# Reading a nanobody interface with a bacterial Nif11 domain-containing protein

Target sequence: MEREAFERFRQRVLEDTALQKALRDTPDTATFLARAVALGAAQGCHFTAEDVQEALREARRAWRERWI

Starting nanobody (VHH): QVQLVETGGGLVQPGGSLRLSCAASGFSLILAIVGWARQVPGKGLEWVSYIDQLSEAYYQSSVKGRFTISRDNAKSTVYLQMNSLKPEDTAVYYCARDGGSYYGGSYYSGEDYWGQGTQVTVSS

In silico complex, binder last:
């Protein structure tokens, strides 16, 4: 459920240069994840840092399976 | 139009260095997996390196210690620094971005985005 909210947020980031800028200027993973969660909540997309990390792990696994 | 453009290829002597760039236009690389593959003449494609959505780097064993992948989010660009180049590294190098999507909490592969490639030639 929360991962569908993350997907909605990800699509908004792709369309919104202000969101892109806010996320690209982070110094580390923890700050990036905290900012993504906060920006998501402001967009009505409620997810946790753990939801983000699990979604990203699935994509990495699939990438490896098709290319490595 | 979404596009990936590779630059930085060329001719170099064995032991030399090159830095490849992969610049995205028309979309962001934020939260993207981006990788480099190469095509040696007469052989299929092989993956060289990739950088994950949180900037963790991964390498094929034959290039580990010689190649370094990095990301510059402000420039929407991924780099491949290639050191200690060998004739075996001669190939067309392609940049690719993960084209997959999430549905119902699960990840599904899609068609990845590819650049047009840049030639790297390592020769005496």
């Amino acid at each position: 459920m929360e991962r569908e909210a993350f997907e909605r947020f990800r699509q908004r980031v792709l369309e919104d240069t202000a969101l892109q800028k806010a996320l690209r200027d982070t110094p580390d993973t923890a700050t990036f994840l905290a900012r993504a969660v906060a920006l998501g909540a402001a967009q009505g997309c409620h997810f946790t840092a753990e939801d983000v990390q699990e979604a990203l792990r699935e994509a990495r696994r699939a990438w490896r399976e098709r290319w490595i | 139009q979404v596009q990936l453009v590779e630059t930085g290829g060329g001719l170099v002597q064995p032991g030399g260095s090159l830095r490849l760039s992969c610049a995205a236009s028309g979309f962001s690389l934020i939260l993207a997996i981006v990788g480099w593959a190469r095509q040696v003449p007469g052989k299929g494609l092989e993956w060289v390196s990739y950088i994950d959505q949180l900037s963790e780097a991964y390498y094929q064993s034959s290039v580990k210690g010689r190649f370094t992948i990095s990301r510059d989010n402000a420039k929407s660009t991924v780099y491949l620094q290639m050191n200690s180049l060998k004739p075996e590294d001669t190939a067309v190098y392609y940049c690719a971005r993960d084209g997959g999507s999430y549905y119902g909490g699960s990840y599904y592969s899609g068609e990845d985005y590819w650049g047009q490639g840049t030639q790297v030639t390592v020769s005496s």

The target is a bacterial Nif11 domain-containing protein, or possibly one domain of it, and the site is almost entirely helical. The nanobody's CDR1 loop meets a largely hydrophobic patch around target F6, L23 and F32, while CDR2 lies against target L56 and R60. CDR3 reaches from target R3 and E7 across to A55 and R66, and framework tryptophans W47 and W114 meet target W67.

Residues are numbered sequentially along each chain, not by an antibody scheme, and belong to the nanobody unless marked as the target's. Each mutant is built from, and compared with, the best design so far, called the template. All structures and effects described here are computed predictions, unverified by experiment.

## Mutant 1

G35S + L54M + Y102H + S106T gives a large predicted loss. In the template, L54 rests against target T29, F32 and L56, and Y102 hydrogen-bonds to the backbone of target A55. The shorter histidine may not reach that backbone, but the mutant cannot be placed reliably on the target, so the cause is uncertain.

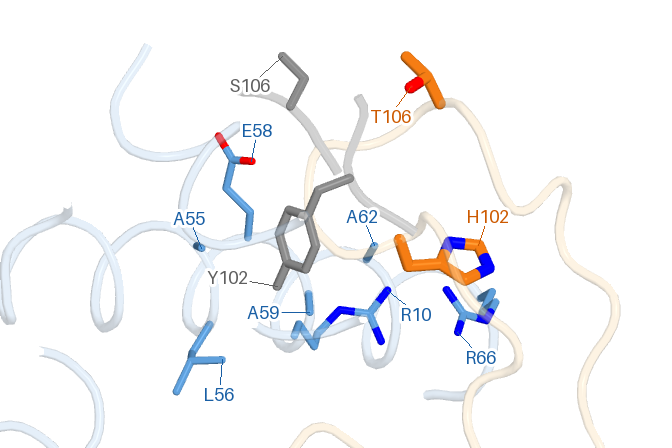
Y102H + S106T overlaid on the template's pose near target R10, A55 and E58, with old side chains gray, new ones orange and target residues blue. Here and below, any dashes link polar atoms that lie close in one sampled model; some don't hold up in repeat predictions, and the text doesn't count them.

## Mutant 2

With L31T + S101N + S106K + Y107R, predicted binding is greatly reduced, and no dependable binding mode emerges. L31 ordinarily contacts target F6, R10 and F32, where threonine would offer less hydrophobic surface. Y107 hydrogen-bonds to target R66, so an arginine there could bring like charges together.

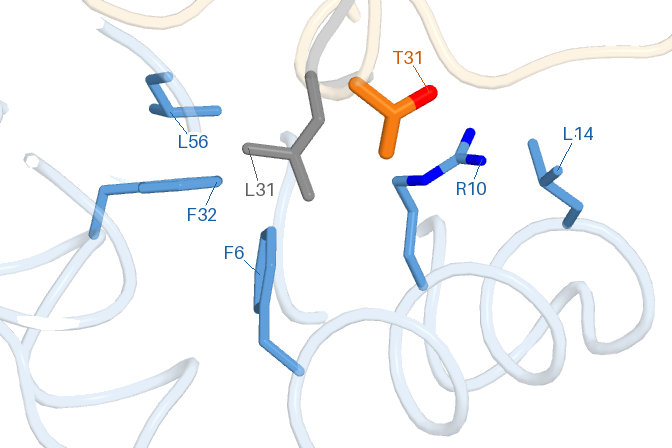
L31T superimposed on the template's pose, beside target F6, R10 and F32.

## Mutant 3

D52R + Y102F + G105E + Y107A is predicted to be strongly deleterious. Its placement is uncertain, leaving only the old contacts as clues. D52R puts a positive charge beside target R60, Y102F removes a hydroxyl suited to bonding with target A55, and Y107A removes the ring lying along target E58, A59 and A62.

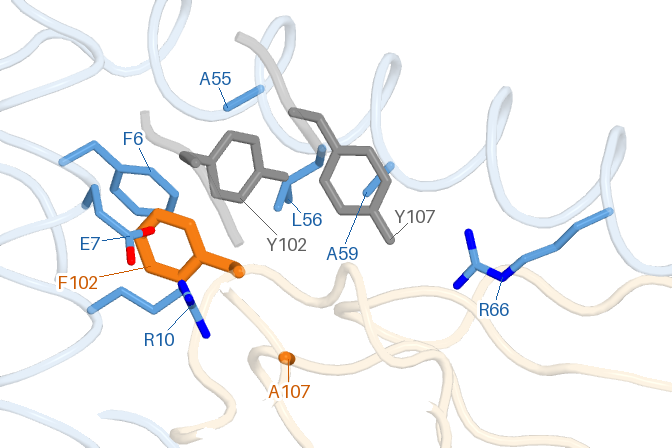
Y102F + Y107A laid onto the template's pose, with target F6, A55, A59 and R66.

## Mutant 4

The modelled interaction gets weaker with G35D + Y107R, and the nanobody has no well-defined position. G35 only grazes target W63, but aspartate would place a charge near that aromatic ring. Arginine at 107 may also be repelled by target R66.

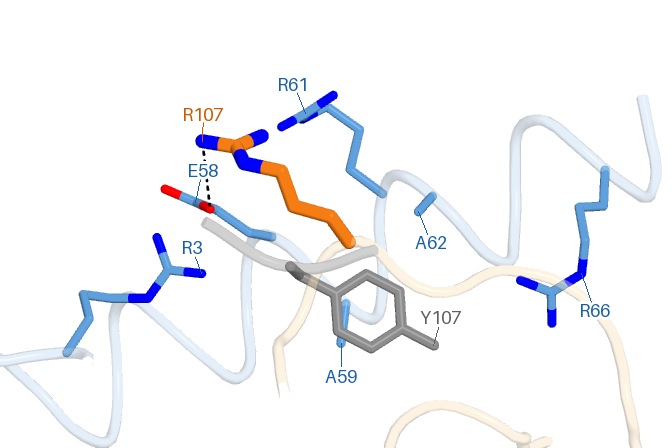
Y107R among target E58, A59, A62 and R66.

## Mutant 5

For I30L + Y58S + S106T + Y107A, predicted binding is reduced, with no reliable structure of the complex. Y58 and S106 are peripheral, and I30L preserves hydrophobic character beside target L23 and F32. Losing the Y107 ring from the target helix is a plausible cause, though it is not tested alone.

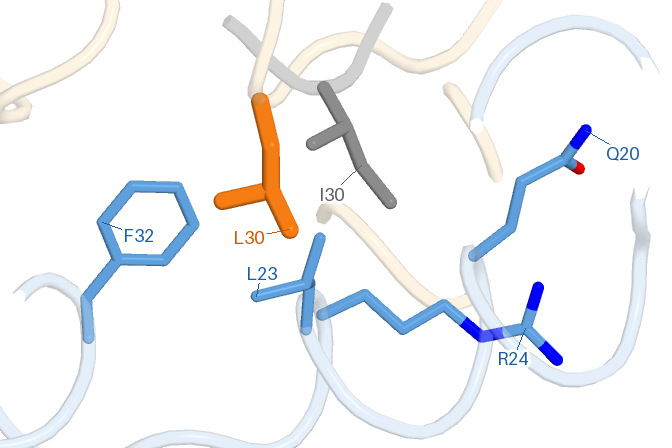
I30L overlaid on the template's pose, near target Q20, L23, R24 and F32.

## Mutant 6

With I30L + L31F + D98E + Y108N, predicted binding is greatly improved. F31 keeps leucine's contacts with target F6, R10 and F32 and extends to F9, L23 and A36, suggesting that the larger ring fills a hydrophobic pocket more completely. Next door, L30 lies against target V13, Q20 and L23.

E98 stays against target W63 but trades a salt bridge with target R66 for one with R10, which also gains a hydrogen bond to the nanobody's G100 backbone. Position 108 makes no lasting contact before or after. F31 is an appealing explanation, but the gain belongs to the combination, and all four substitutions enter the template.

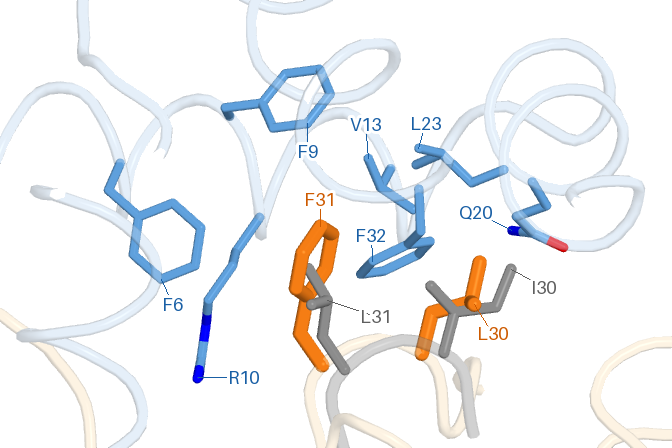
L31F + I30L with target F6, F9, R10, L23 and F32.

## Mutant 7

Q53W + S101Y brings a predicted loss. Q53 hydrogen-bonds to target R60 and the backbone of target L56. Tryptophan gives up those bonds for packing against target F6, A55, L56 and A59, while position 101 stays marginal. The added nonpolar contact apparently does not repay the lost polar bonds.

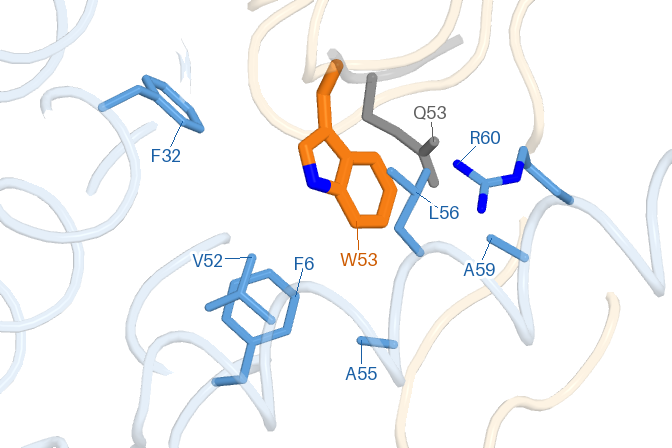
Q53W beside target F6, A55, L56, A59 and R60.

## Mutant 8

The modelled interaction gets much weaker with S28G + G35D + L54G + Y107F, and no trustworthy arrangement is found. The glycines remove side chains that touch target Q20 (from S28) and target T29, F32 and L56 (from L54), and they may loosen the loops. The effects of G35D and the conservative Y107F cannot be separated from these.

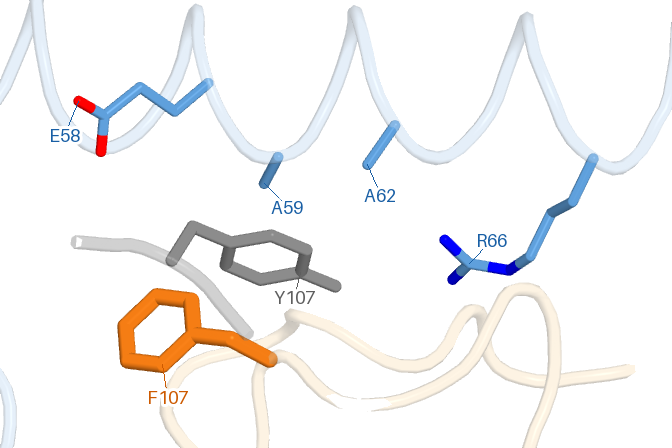
Y107F superimposed on the template's pose, along target E58, A59, A62 and R66.

## Mutant 9

G105S + S106D is predicted to be deleterious. The backbone hydrogen bond at 105 moves from target E4 to R3, and D106 loses serine's faint contact with target R3 and E58. Reduced loop flexibility or repulsion from target E58 could contribute, but the contacts give no clear answer.

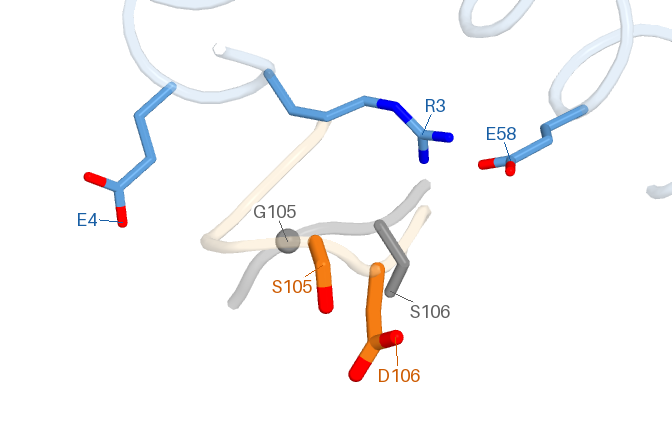
G105S + S106D near target R3, E4 and E58.

## Mutant 10

I33Q + S101F produces a large predicted loss and leaves the complex poorly defined. I33 nestles against target A59, R60 and W63, whereas S101 hardly reaches the target. A polar amide at 33 is therefore the likelier problem, although a bulky ring at 101 could also disturb CDR3.

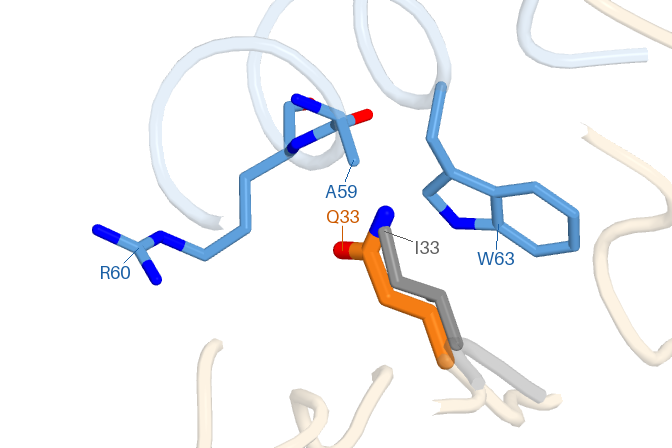
I33Q with target A59, R60 and W63.

## Mutant 11

F27T + Y103D produces a predicted gain, which the direct contacts do not readily explain. Position 27 only brushes target L14 in either form, and D103 sits near the like charge of target E7. Elsewhere, L30 gains contact with target F32 and G105 loses its bond to target E4. A subtle resettling of CDR1 is one possible reason. Both substitutions are carried into the template.

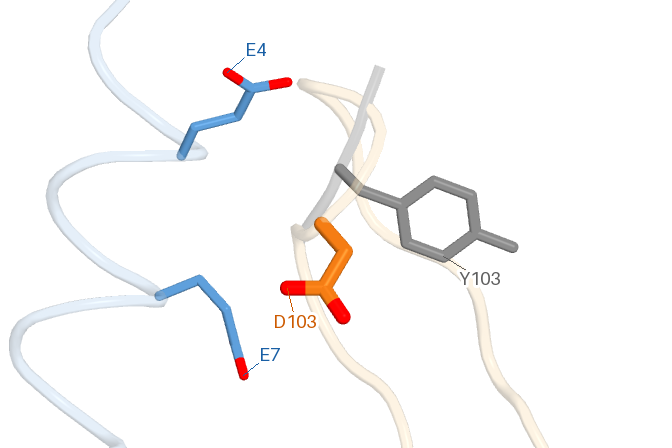
Y103D beside target E4 and E7.

## Mutant 12

Predicted binding is sharply reduced by I33F + G99Q, and the mutant finds no convincing fit. Phenylalanine may be too large for the space I33 occupies by target A59, R60 and W63. Replacing G99, which barely reaches target R66, could also alter the shape of CDR3.

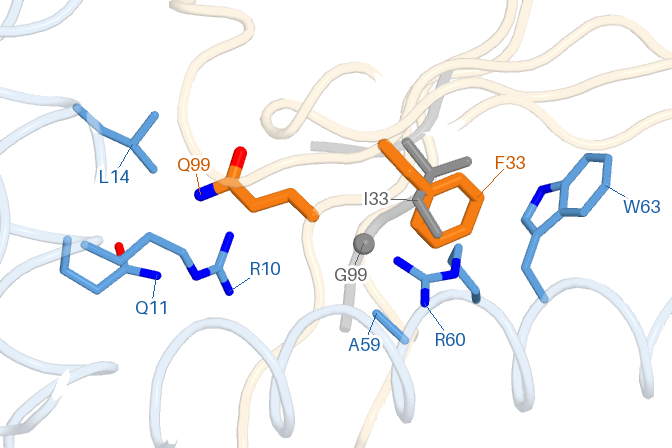
I33F + G99Q with target R10, A59, R60 and W63.

## Mutant 13

T27F + L30I + E98D + S109R makes the modelled interaction weaker. S109 hydrogen-bonds to target R66, whereas R109 presses a positive charge against it. The other substitutions restore starting residues: I30 exchanges target Q20 and R24 for V13, D98 still meets target W63, and F27 remains peripheral. Repulsion at 109 plausibly contributes, but so may the reversions.

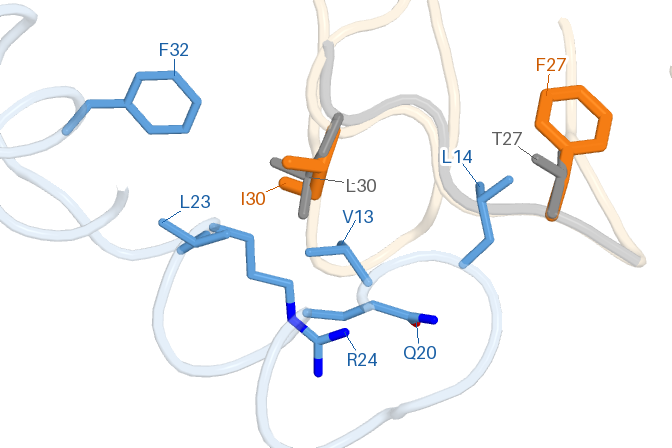
L30I + T27F near target V13, L14, L23 and F32.

## Mutant 14

A96P + D112W is predicted to be highly deleterious. D112 forms a salt bridge with target R66 and a hydrogen bond with target W67, and tryptophan replaces both with packing. Both new residues reach target W63, but the nanobody shifts, losing contacts such as L30 with target F32 and D52 with target R60. The polar bonds of D112 may help hold the whole interface in register, though proline could also distort the base of CDR3.

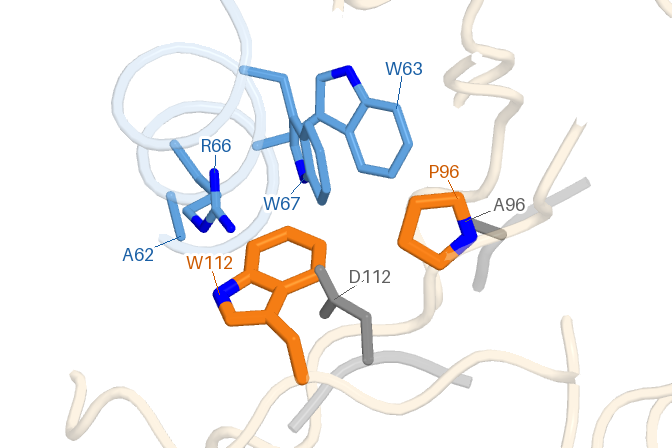
D112W + A96P with target W63, R66 and W67.

## Mutant 15

With T27F + F31L, the modelled interaction gets much weaker. L31 touches target R10, V13 and F32, and its backbone bonds to that arginine, but it gives up target F6, F9, L23 and A36. Q53 also loses its hydrogen bonds, although S28 and Y50 gain others. This supports an aromatic ring at 31, with the caveat that the peripheral F27 may act indirectly.

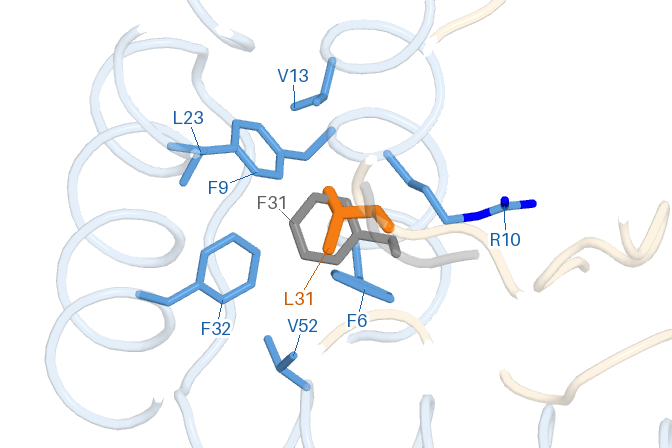
F31L among target F6, F9, R10, V13, L23 and F32.

## Mutant 16

A large predicted loss follows L30E + G35R + A96S + Y107F. There is no reliable geometry to inspect, but L30E would put a charge against target L23 and F32, and G35R another near target W63. A96S adds polarity beside target W67. Each could be costly, since burying polar groups strips away their water.

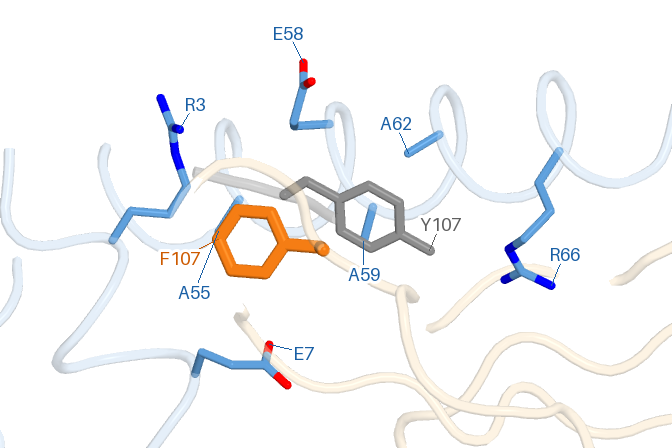
Y107F near target E58, A59, A62 and R66.

## Mutant 17

Y102W + Y107K greatly reduces predicted binding. Y102 fits among target R3, F6, R10 and A55, with hydrogen bonds to target E7 and A55, while W102 retains only contact with target R10. K107 loses hold of target E58, A59 and A62, and the bond from S109 to target R66 disappears. Together, the tyrosines appear to seat CDR3 on the helices.

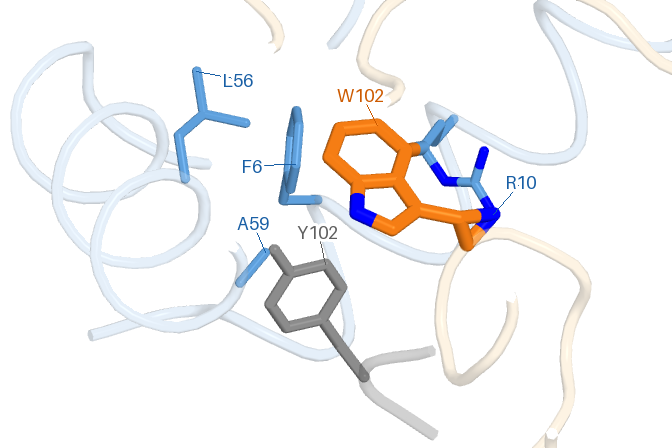
Y102W with target F6, R10, L56 and A59, the template laid onto the mutant's pose.

## Mutant 18

T27F + L30T + I33V + G105S is predicted to be very deleterious, and its binding mode is unresolved. L30T reduces hydrophobic surface beside target L23 and F32, while I33V shortens the side chain facing target A59, R60 and W63. Underfilling these sites is a reasonable guess, although T27F and G105S also appear in other predicted losses.

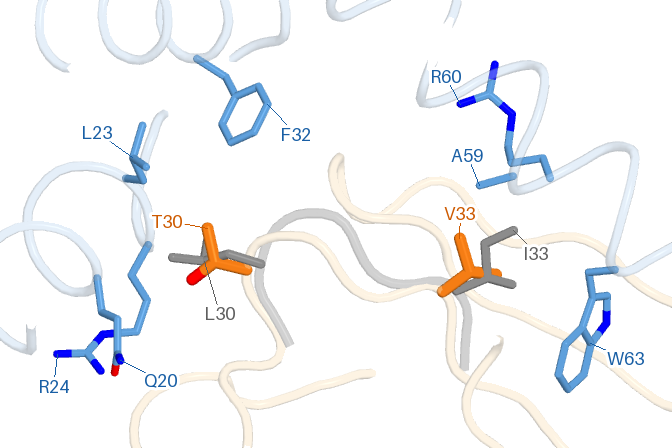
L30T + I33V with target L23, F32, A59 and W63.

## Mutant 19

Predicted binding is reduced by F31L + V34W + G35Y + D103R. L31 gives up target F9, L23 and A36, and L30 loses target L23 and F32. W34 and R103 make no persistent contact. Y35, however, settles against target W63 and W67, and framework contacts grow nearby. Position 35 can thus accommodate a ring in this model, which may partly offset the poorer packing at 30 and 31.

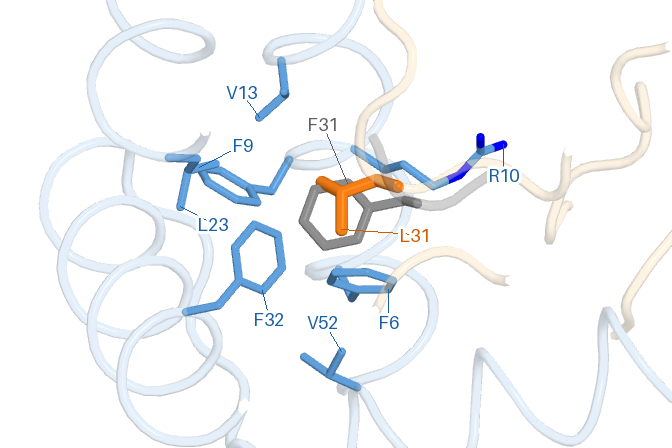
F31L beside target F6, F9, R10, L23 and F32.

## The resulting design

The best design is mutant 11, which carries F27T + I30L + L31F + D98E + Y103D + Y108N relative to the start. Its predicted binding is greatly improved over the starting nanobody, and its interface is modelled with confidence.

Final sequence: QVQLVETGGGLVQPGGSLRLSCAASGTSLLFAIVGWARQVPGKGLEWVSYIDQLSEAYYQSSVKGRFTISRDNAKSTVYLQMNSLKPEDTAVYYCAREGGSYDGGSYNSGEDYWGQGTQVTVSS

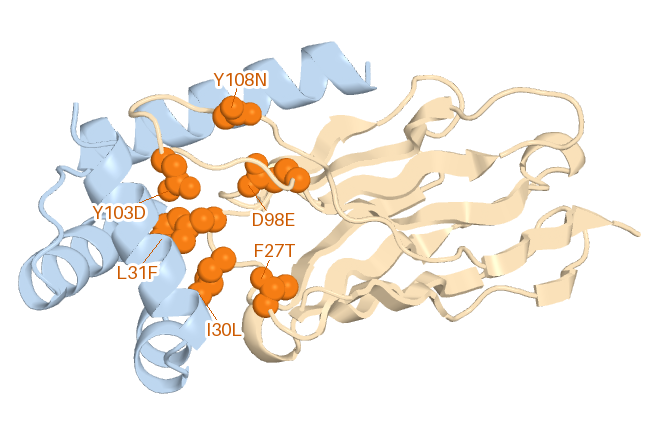
The whole final complex, with the target pale blue, the nanobody pale orange and side chains that differ from the start as orange spheres.

## What this target wants from a binder

The predictions favor a closely fitted hydrophobic CDR1: phenylalanine at 31 among target F6, F9, L23 and F32, leucine beside it at 30, and isoleucine at 33 against target A59 and W63. L54 extends this nonpolar surface, while W47, A96 and W114 gather around target W67. In CDR3, they favor tyrosines at 102 and 107, lying against the target helices.

Polar side chains are favored where they have specific partners: D52 and Q53 at target R60, S109 at target R66, and D112 at target R66 and W67. T27, E98, D103 and N108 accompany predicted gains, but their individual roles are unclear.

The predictions argue against adding positive charge near target R60 or R66, introducing polar groups into the hydrophobic CDR1 contacts, and trading the hydrogen bonds at 53 or 112 for bulk. No mutant that replaces I33, G35, Y102 or Y107 gives a predicted gain. Because every mutant combines substitutions, each of these preferences remains an inference.